Mutating a minibinder against a response regulator

The target is a response regulator from a Caldilineaceae bacterium.

Target sequence: MMNLNHDALTAKKNIPTPVHVLVIDDELAIREAIEDILDLLDIEVLSAANGKEGVELFANWQSKISMVLLDMRMPVMSGEETYRHIRDLDPSIPVVISSGYGEQEARELWINGALSTRNVSFLRKPYAVDELIELVKTQVSYISQ

Starting binder sequence: PPPSAAELRFQIKIMRRIAEILLRAIPKAKDEDDRELFLYKYHRVRERLERAEAELRENRRRERRRGRSP

A model of the two together, with the target as the first chain:
């Protein structure tokens, strides 16, 4: 009997529609690292260097995107503003906020700014790769069911 | 502007873990195409990691010359 779990990390693609994660982060090194990780999980990455590009990609690929990973430290358009635009387009998509602030401070600023925490998770930098993988697997597995 | 020491340490942490994952995946690859892909990605990550480690060492030398210490 074939073990379909052996094919999860291979180039054999029987998945009819690739799952996409939108990564919005101005650090190229971080976007490339996340793409390398998620490719091992057969997850496509849509990559944006700033909030404006991120919102445009989200609008164009909305039905394919299962999760947004959004960095708070960005020039041009703040992470807060980017989040608001995304929520205007999709009130429920999972969003993971990446920041260099302490978990309480980032979460407190978010709540005090009257931003919804519905389907919002926080990753404090420097986070572990395994922590990111677990979050992505949870969100992607839930959606693809 | 060049990345801070904290940013470099985060990038290095991430890339070290990715390199470890890829290295473990190579002998478990299902076919030659996957093995070649994992090896290619491993070498790319290793190159980026070495560059970041070198930059972190240089960043710390600049901080010492300026009298700024943690």
């Amino acid at each position: 009997m074939m073990n379909l779990n052996h094919d999860a990390l291979t180039a054999k693609k029987n998945i009819p529609t690739p799952v996409h994660v939108l990564v919005i982060d101005d650090e190229l090194a971080i976007r490339e690292a996340i793409e390398d990780i998620l490719d091992l999980l057969d997850i496509e990455v849509l990559s944006a260097a700033n909030g404006k590009e991120g919102v445009e990609l989200f609008a164009n690929w909305q039905s394919k995107i299962s999760m947004v990973l959004l960095d708070m430290r960005m020039p041009v358009m703040s992470g807060e503003e980017t989040y608001r635009h995304i929520r205007d387009l999709d009130p429920s998509i999972p969003v993971v906020i990446s920041s260099g602030y302490g978990e309480q401070e980032a979460r407190e600023l978010w709540i005090n700014g009257a931003l919804s925490t519905r389907n919002v998770s926080f990753l404090r930098k420097p986070y572990a790769v395994d922590e990111l993988i677990e979050l992505v697997k949870t969100q992607v597995s839930y959606i693809s069911q | 502007p060049p990345p801070s020491a904290a940013e470099l340490r985060f990038q290095i942490k991430i890339m070290r873990r990715i390199a470890e994952i890829l290295l473990r995946a190579i002998p478990k690859a299902k076919d030659e195409d996957d093995r070649e892909l994992f090896l290619y990605k491993y070498h790319r990550v290793r190159e980026r990691l070495e560059r970041a480690e070198a930059e972190l060492r240089e960043n710390r030398r600049r901080e010492r010359r300026r009298g700024r210490s943690p």

All structures are computed, and each change in binding is a model's assessment of the interface, not a measurement.

1. The binder mutation p.Met15Phe is predicted to boost binding. Met15, in helix 1, has no stable contact with the target, whereas Phe15 rests against target Ala29, Ile30 and Ala33. The small alanines probably leave room for a rigid ring to lie against the target helix. Although binder Gln11 loses contact with Ala29, this variant becomes the baseline, the design on which further mutations are made.

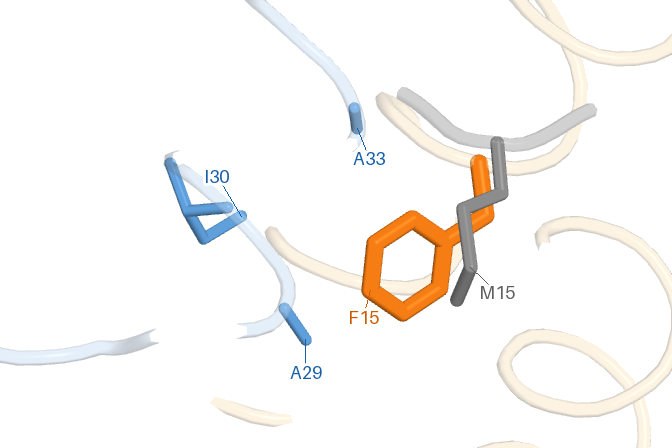
Binder p.Met15Phe beside target Ala29, Ile30 and Ala33, with the old side chain gray, the new one orange and target residues blue. Throughout, dashed lines are the polar contacts of just the one model drawn; some don't hold up in repeat predictions, and the text doesn't count them.

2. The calculation strongly disfavors combining p.Phe10Leu, p.Lys13Leu, p.Arg17Lys and p.Ile18Val. In the baseline, Phe10 and Lys13 engage the target loop around Pro126, Arg17 pairs with target Asp130, and Ile18 meets target Ala33, Ile37 and Val129. The variant cannot be placed reliably and is dropped. Smaller hydrophobic side chains and altered polar contacts along helix 1 could both contribute.

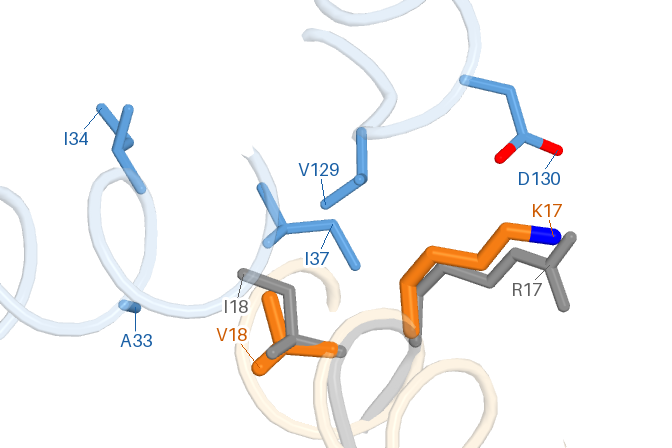
Binder p.Ile18Val and p.Arg17Lys overlaid on the earlier pose, with target Ala33, Ile34, Ile37, Val129 and Asp130.

3. With p.Phe38Tyr, predicted binding is essentially unchanged. Either ring at this helix 2 position lies against target Leu40, and the added hydroxyl finds no evident partner. The baseline keeps Phe38.

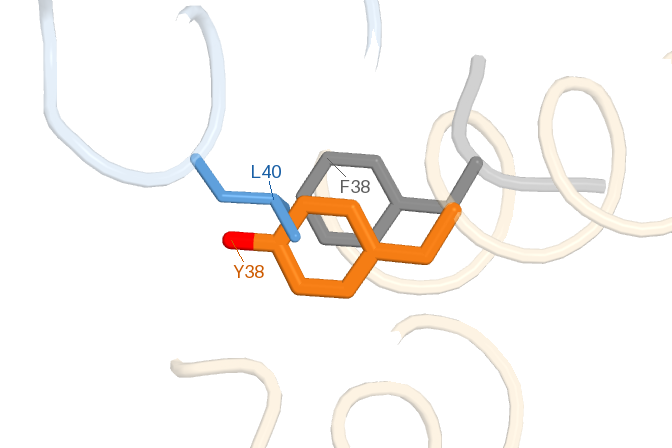
Binder p.Phe38Tyr next to target Leu40.

4. The mutation p.Lys41Arg is about neutral in the calculation. Lys41, in helix 2, touches target Asp36 and forms a salt bridge with Asp39. Arginine bridges to both, while binder Ile18 loses contact with target Ile37. An added salt bridge need not improve the interface as a whole, and Lys41 stays.

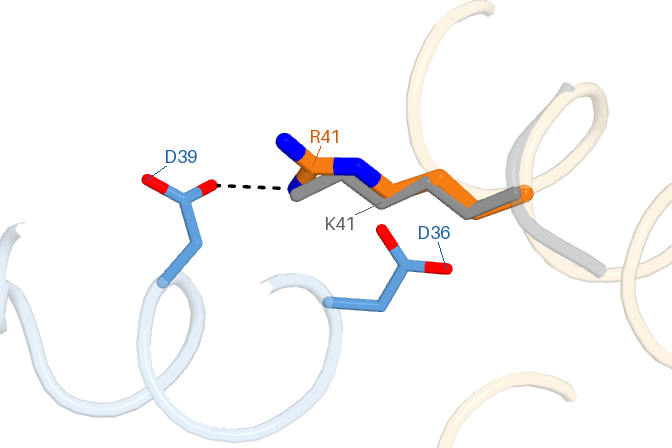
Binder p.Lys41Arg with target Asp36 and Asp39.

5. On its own, p.Arg48Met is predicted to diminish binding sharply. Arg48 reaches from helix 2 to touch target Ala29 and pair with Glu32. Methionine is long but uncharged, and the model finds no dependable arrangement for this variant. A positive charge facing the acidic target helix therefore seems important, and Arg48 is retained.

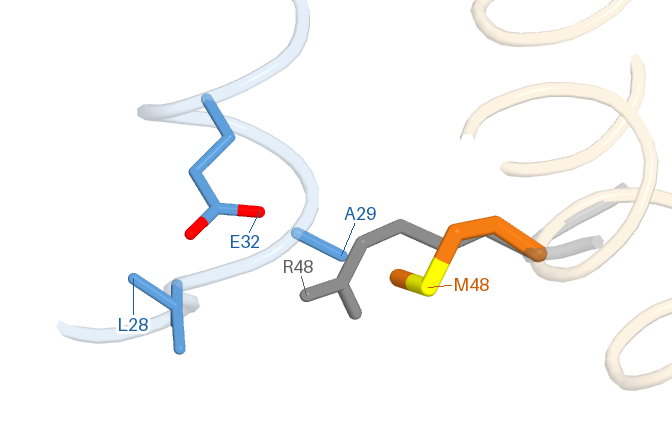
Binder p.Arg48Met overlaid on the earlier pose, with target Leu28, Ala29 and Glu32.

6. Together, p.Ile21Gln, p.Leu22Phe, p.Leu37Ile and p.Arg48Gln are heavily disfavored by the calculation. Baseline Ile21 and Leu22 meet target Ile37 and Leu40, respectively, while binder Leu37 only grazes target Asp39. The new contacts are uncertain. Losing the Arg48 charge might suffice, as step 5 suggests, but a polar residue at position 21 may also cost something. None is kept.

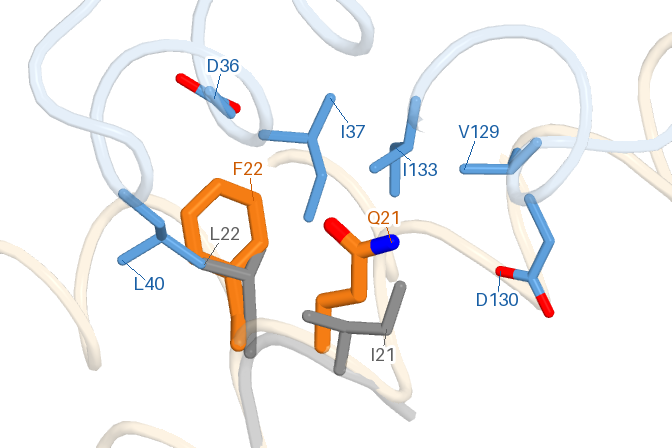
Binder p.Ile21Gln and p.Leu22Phe overlaid on the earlier pose, with target Asp36, Ile37, Leu40, Val129, Asp130 and Ile133.

7. The helix 1 mutation p.Ile21Trp is predicted to diminish binding greatly. Ile21 sits against target Ile37, but with tryptophan the model cannot settle on a binding geometry. Both residues are hydrophobic, so the bulk or shape of the indole is the likely problem. The baseline stands.

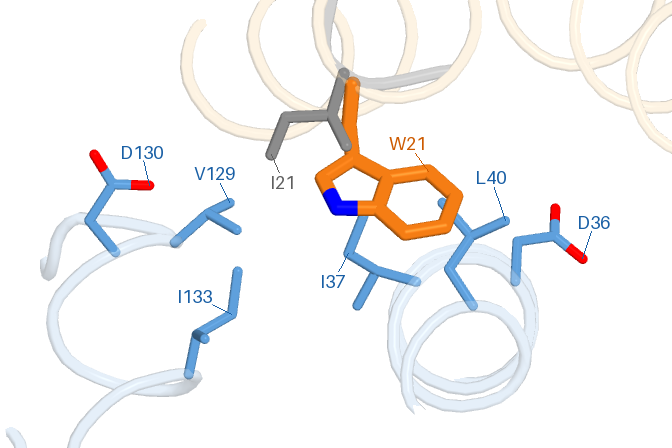
Binder p.Ile21Trp overlaid on the earlier pose, with target Asp36, Ile37, Leu40, Val129, Asp130 and Ile133.

8. The set p.Ile14Leu, p.Leu22Trp and p.Ala25Leu is favored by the calculation. Position 14 keeps target Tyr127 and Val129 while trading Ile30 for Ala33. Trp22 maintains the contact with target Leu40, which Leu25 now brushes where alanine had no stable contact. Binder Ile21 also turns from target Ile37 to Leu40, and binder Lys13 loses its hydrogen bond to the target Pro126 backbone. Better burial of Leu40 may explain the gain, but no single mutation can be credited. All three enter the baseline.

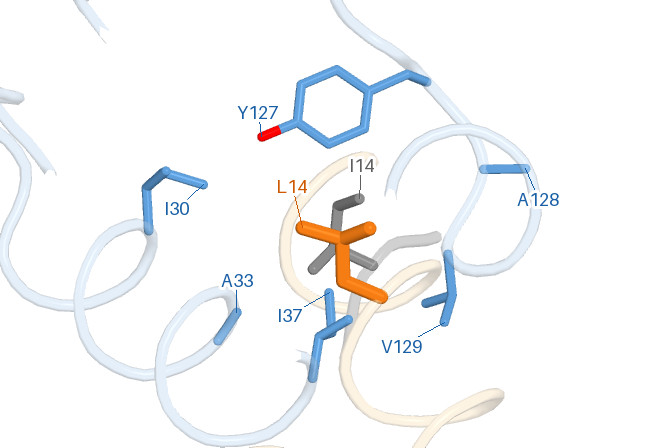
Binder p.Ile14Leu among target Ile30, Ala33, Ile37, Tyr127, Ala128 and Val129.

9. The mutation p.Ile21Leu is predicted to boost binding. Both isomers contact target Leu40, and neighboring binder Trp22 gains a contact with target Asp39. The contacts explain little here, though leucine generally suits a helix better than beta-branched isoleucine does. Leu21 is carried forward.

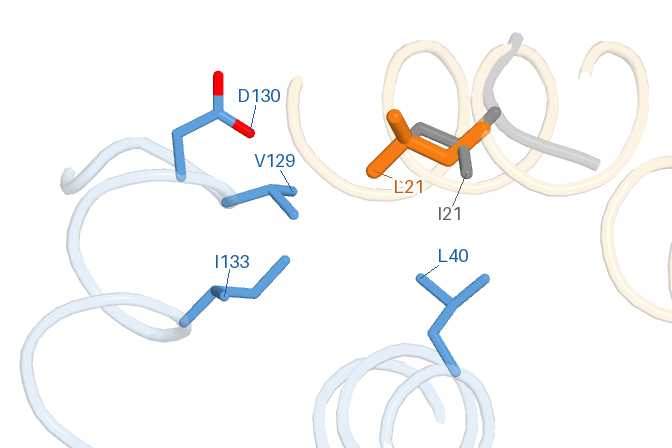
Binder p.Ile21Leu with target Leu40, Val129, Asp130 and Ile133.

10. Combining p.Leu14Ile, p.Arg17Phe and p.Leu21Gln is predicted to diminish binding severely. No trustworthy complex emerges, but phenylalanine cannot replace the salt bridge from Arg17 to target Asp130, and glutamine is a poor partner for target Leu40. Since earlier baselines tolerate Ile14, the other two mutations are likelier causes. The set is discarded.

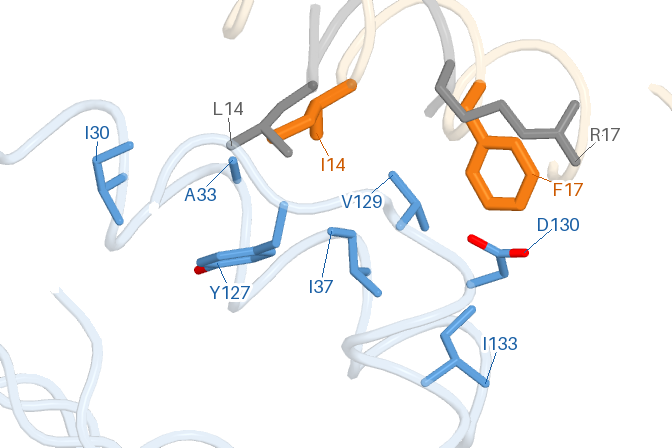
Binder p.Leu14Ile and p.Arg17Phe with target Ile30, Ala33, Ile37, Tyr127, Val129, Asp130 and Ile133.

11. Applied together, p.Gln11Glu, p.Leu14Lys and p.Leu21Ala are strongly disfavored by the calculation. Baseline Gln11 touches target Ala29, Leu14 lies among target Ala33, Tyr127 and Val129, and Leu21 covers target Leu40. The variant's placement is unresolved. Plausibly, it brings charges onto nonpolar surface while leaving Leu40 more exposed. The baseline is unchanged.

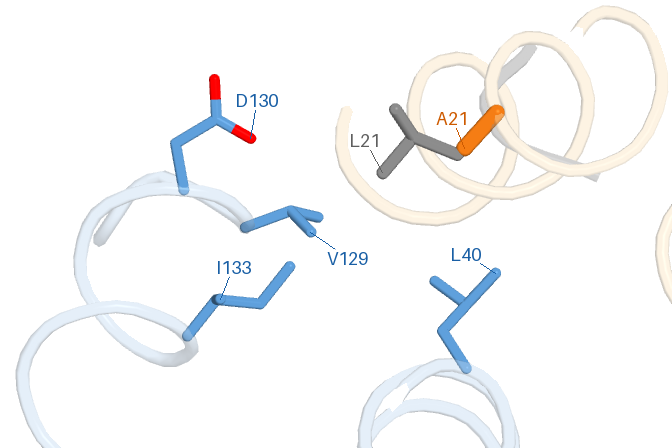
Binder p.Leu21Ala overlaid on the earlier pose, with target Leu40, Val129, Asp130 and Ile133.

12. For p.Gln11Trp, p.Phe15Val and p.Leu21Met, the prediction is greatly diminished binding. Valine probably cannot span target Ala29, Glu32 and Ala33 as Phe15 does, tryptophan may crowd Ala29, and methionine offers target Leu40 a more flexible partner. These effects cannot be separated, and the modelled complex is unreliable. All three are set aside.

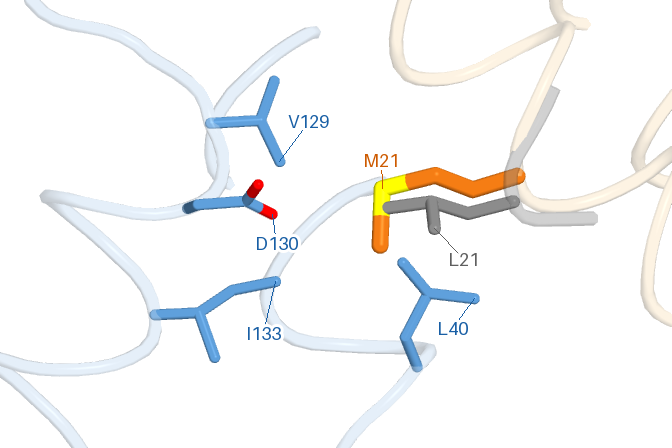
Binder p.Leu21Met with target Leu40, Val129, Asp130 and Ile133.

13. Taken alone, p.Phe15Leu is strongly disfavored by the calculation. The ring's contacts with target Ala29, Glu32 and Ala33 give way to a glancing touch on Asp36. The binder shifts: its Lys13 regains the target loop, but its Arg44 loses salt bridges to target Asp36 and Asp39. Since methionine also does less well here, the flat ring seems to matter beyond hydrophobicity. Phe15 stays.

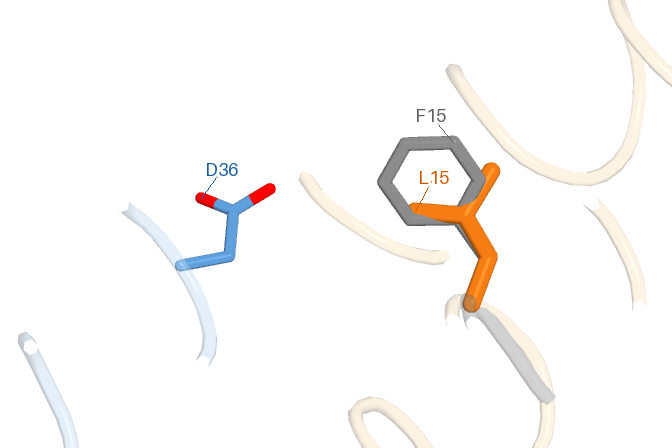
Binder p.Phe15Leu near target Asp36, with the old binder overlaid on the new pose.

14. Jointly, p.Phe10Trp, p.Pro27Gly, p.Lys28Arg and p.Leu39Ile are predicted to boost binding. Trp10 preserves contacts with target Ile30, Lys125, Pro126 and Tyr127 and adds a hydrogen bond to the Tyr127 backbone, which a phenyl ring cannot donate. Binder Glu7 no longer lies near the like-charged target Glu27, although binder Leu14 loses target Ala33 and Tyr127. The other mutated positions have no stable target contact before or after, so Trp10 is the likeliest contributor, but it is not tested alone. All four join the baseline.

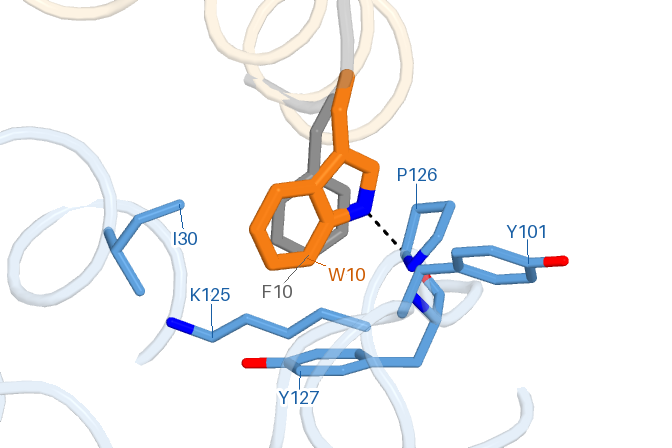
Binder p.Phe10Trp with target Ile30, Tyr101, Lys125, Pro126 and Tyr127.

15. The set p.Trp10Gln, p.Leu14Glu and p.Arg48Glu is predicted to diminish binding drastically. It removes the ring on the target loop, puts a charge where Leu14 meets target Val129, and reverses the charge facing target Glu32 and Asp36. Lost packing and repulsion are reasonable explanations, though the model cannot position the variant with confidence. It is rejected.

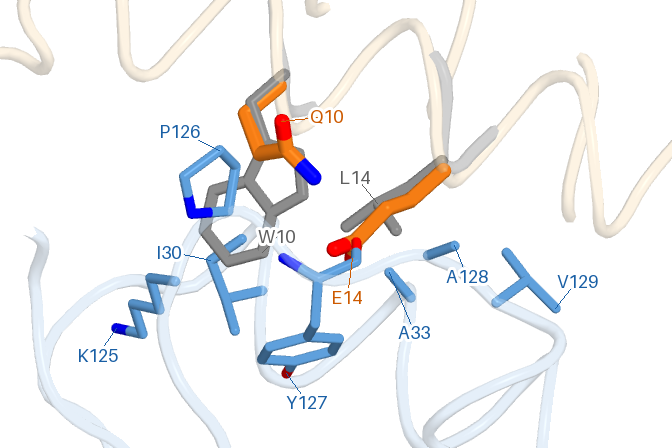
Binder p.Trp10Gln and p.Leu14Glu overlaid on the earlier pose, with target Ile30, Ala33 and Lys125 through Val129.

16. The helix 2 mutation p.Arg51Phe is disfavored by the calculation. Arg51 forms a salt bridge with target Glu32, whereas phenylalanine makes no lasting contact. Binder Glu7 also returns to the vicinity of target Glu27. The cost appears electrostatic and is milder than that of replacing Arg48 in step 5. Arg51 remains.

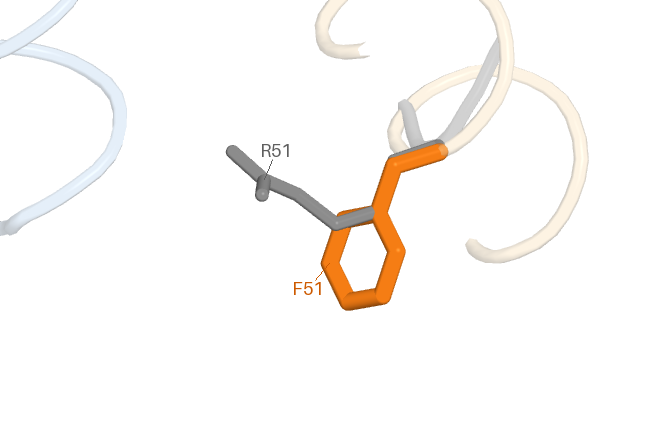
Binder p.Arg51Phe, with the old binder overlaid on the new pose and no target residue near enough to draw.

17. With p.Phe15Leu, p.Ile18Met and p.Arg48Asn, predicted binding diminishes steeply. The variant yields no credible contacts, but it lacks both the Phe15 ring and the Arg48 charge, each costly to remove alone. Any effect of replacing Ile18, which lies against target Ala33, Asp36, Ile37 and Val129, is therefore obscured. The baseline holds.

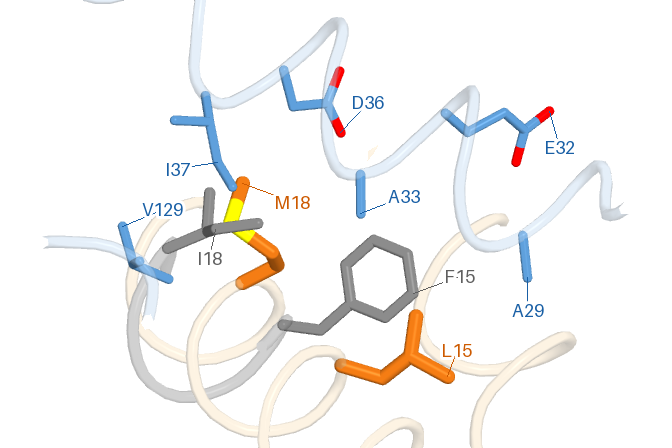
Binder p.Ile18Met and p.Phe15Leu with target Ala29, Glu32, Ala33, Asp36, Ile37 and Val129.

The best design overall comes from step 14. Its interface is modelled with confidence, and the calculation favors it greatly over the starting binder.

Final binder sequence: PPPSAAELRWQIKLFRRIAELWLRLIGRAKDEDDRELFIYKYHRVRERLERAEAELRENRRRERRRGRSP

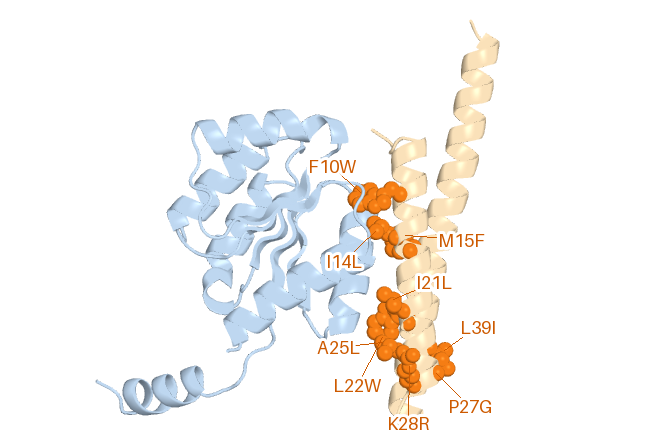
The final complex, with the target pale blue, the binder pale orange and side chains that differ from the start as orange spheres.

Against this target, the predictions favor a hydrophobic face on binder helix 1. Phenylalanine at position 15 covers target Ala29 and Ala33, and tryptophan at position 10 offers both packing and a hydrogen bond to the target loop at Tyr127. Aliphatic Leu14 and Ile18 meet target Val129, while Leu21 and Trp22 cover target Leu40. Single mutations support Phe15 and Leu21; the other preferences rest on contacts and combined mutations.

The predictions also favor positive side chains beside that face. On binder helix 2, Lys41, Arg44, Arg48 and Arg51 follow the target's acidic stripe of Glu32, Asp36 and Asp39, with the clearest evidence for Arg48 and then Arg51. On helix 1, Arg17 pairs with target Asp130. Tyrosine at binder position 38 and arginine at 41 are tolerated without predicted gain. The calculations argue against removing the charge at binder position 48 or 51, replacing the ring at 15 with an aliphatic chain, or putting tryptophan at 21. Less directly, they also argue against polar or charged residues at 10, 14 and 21.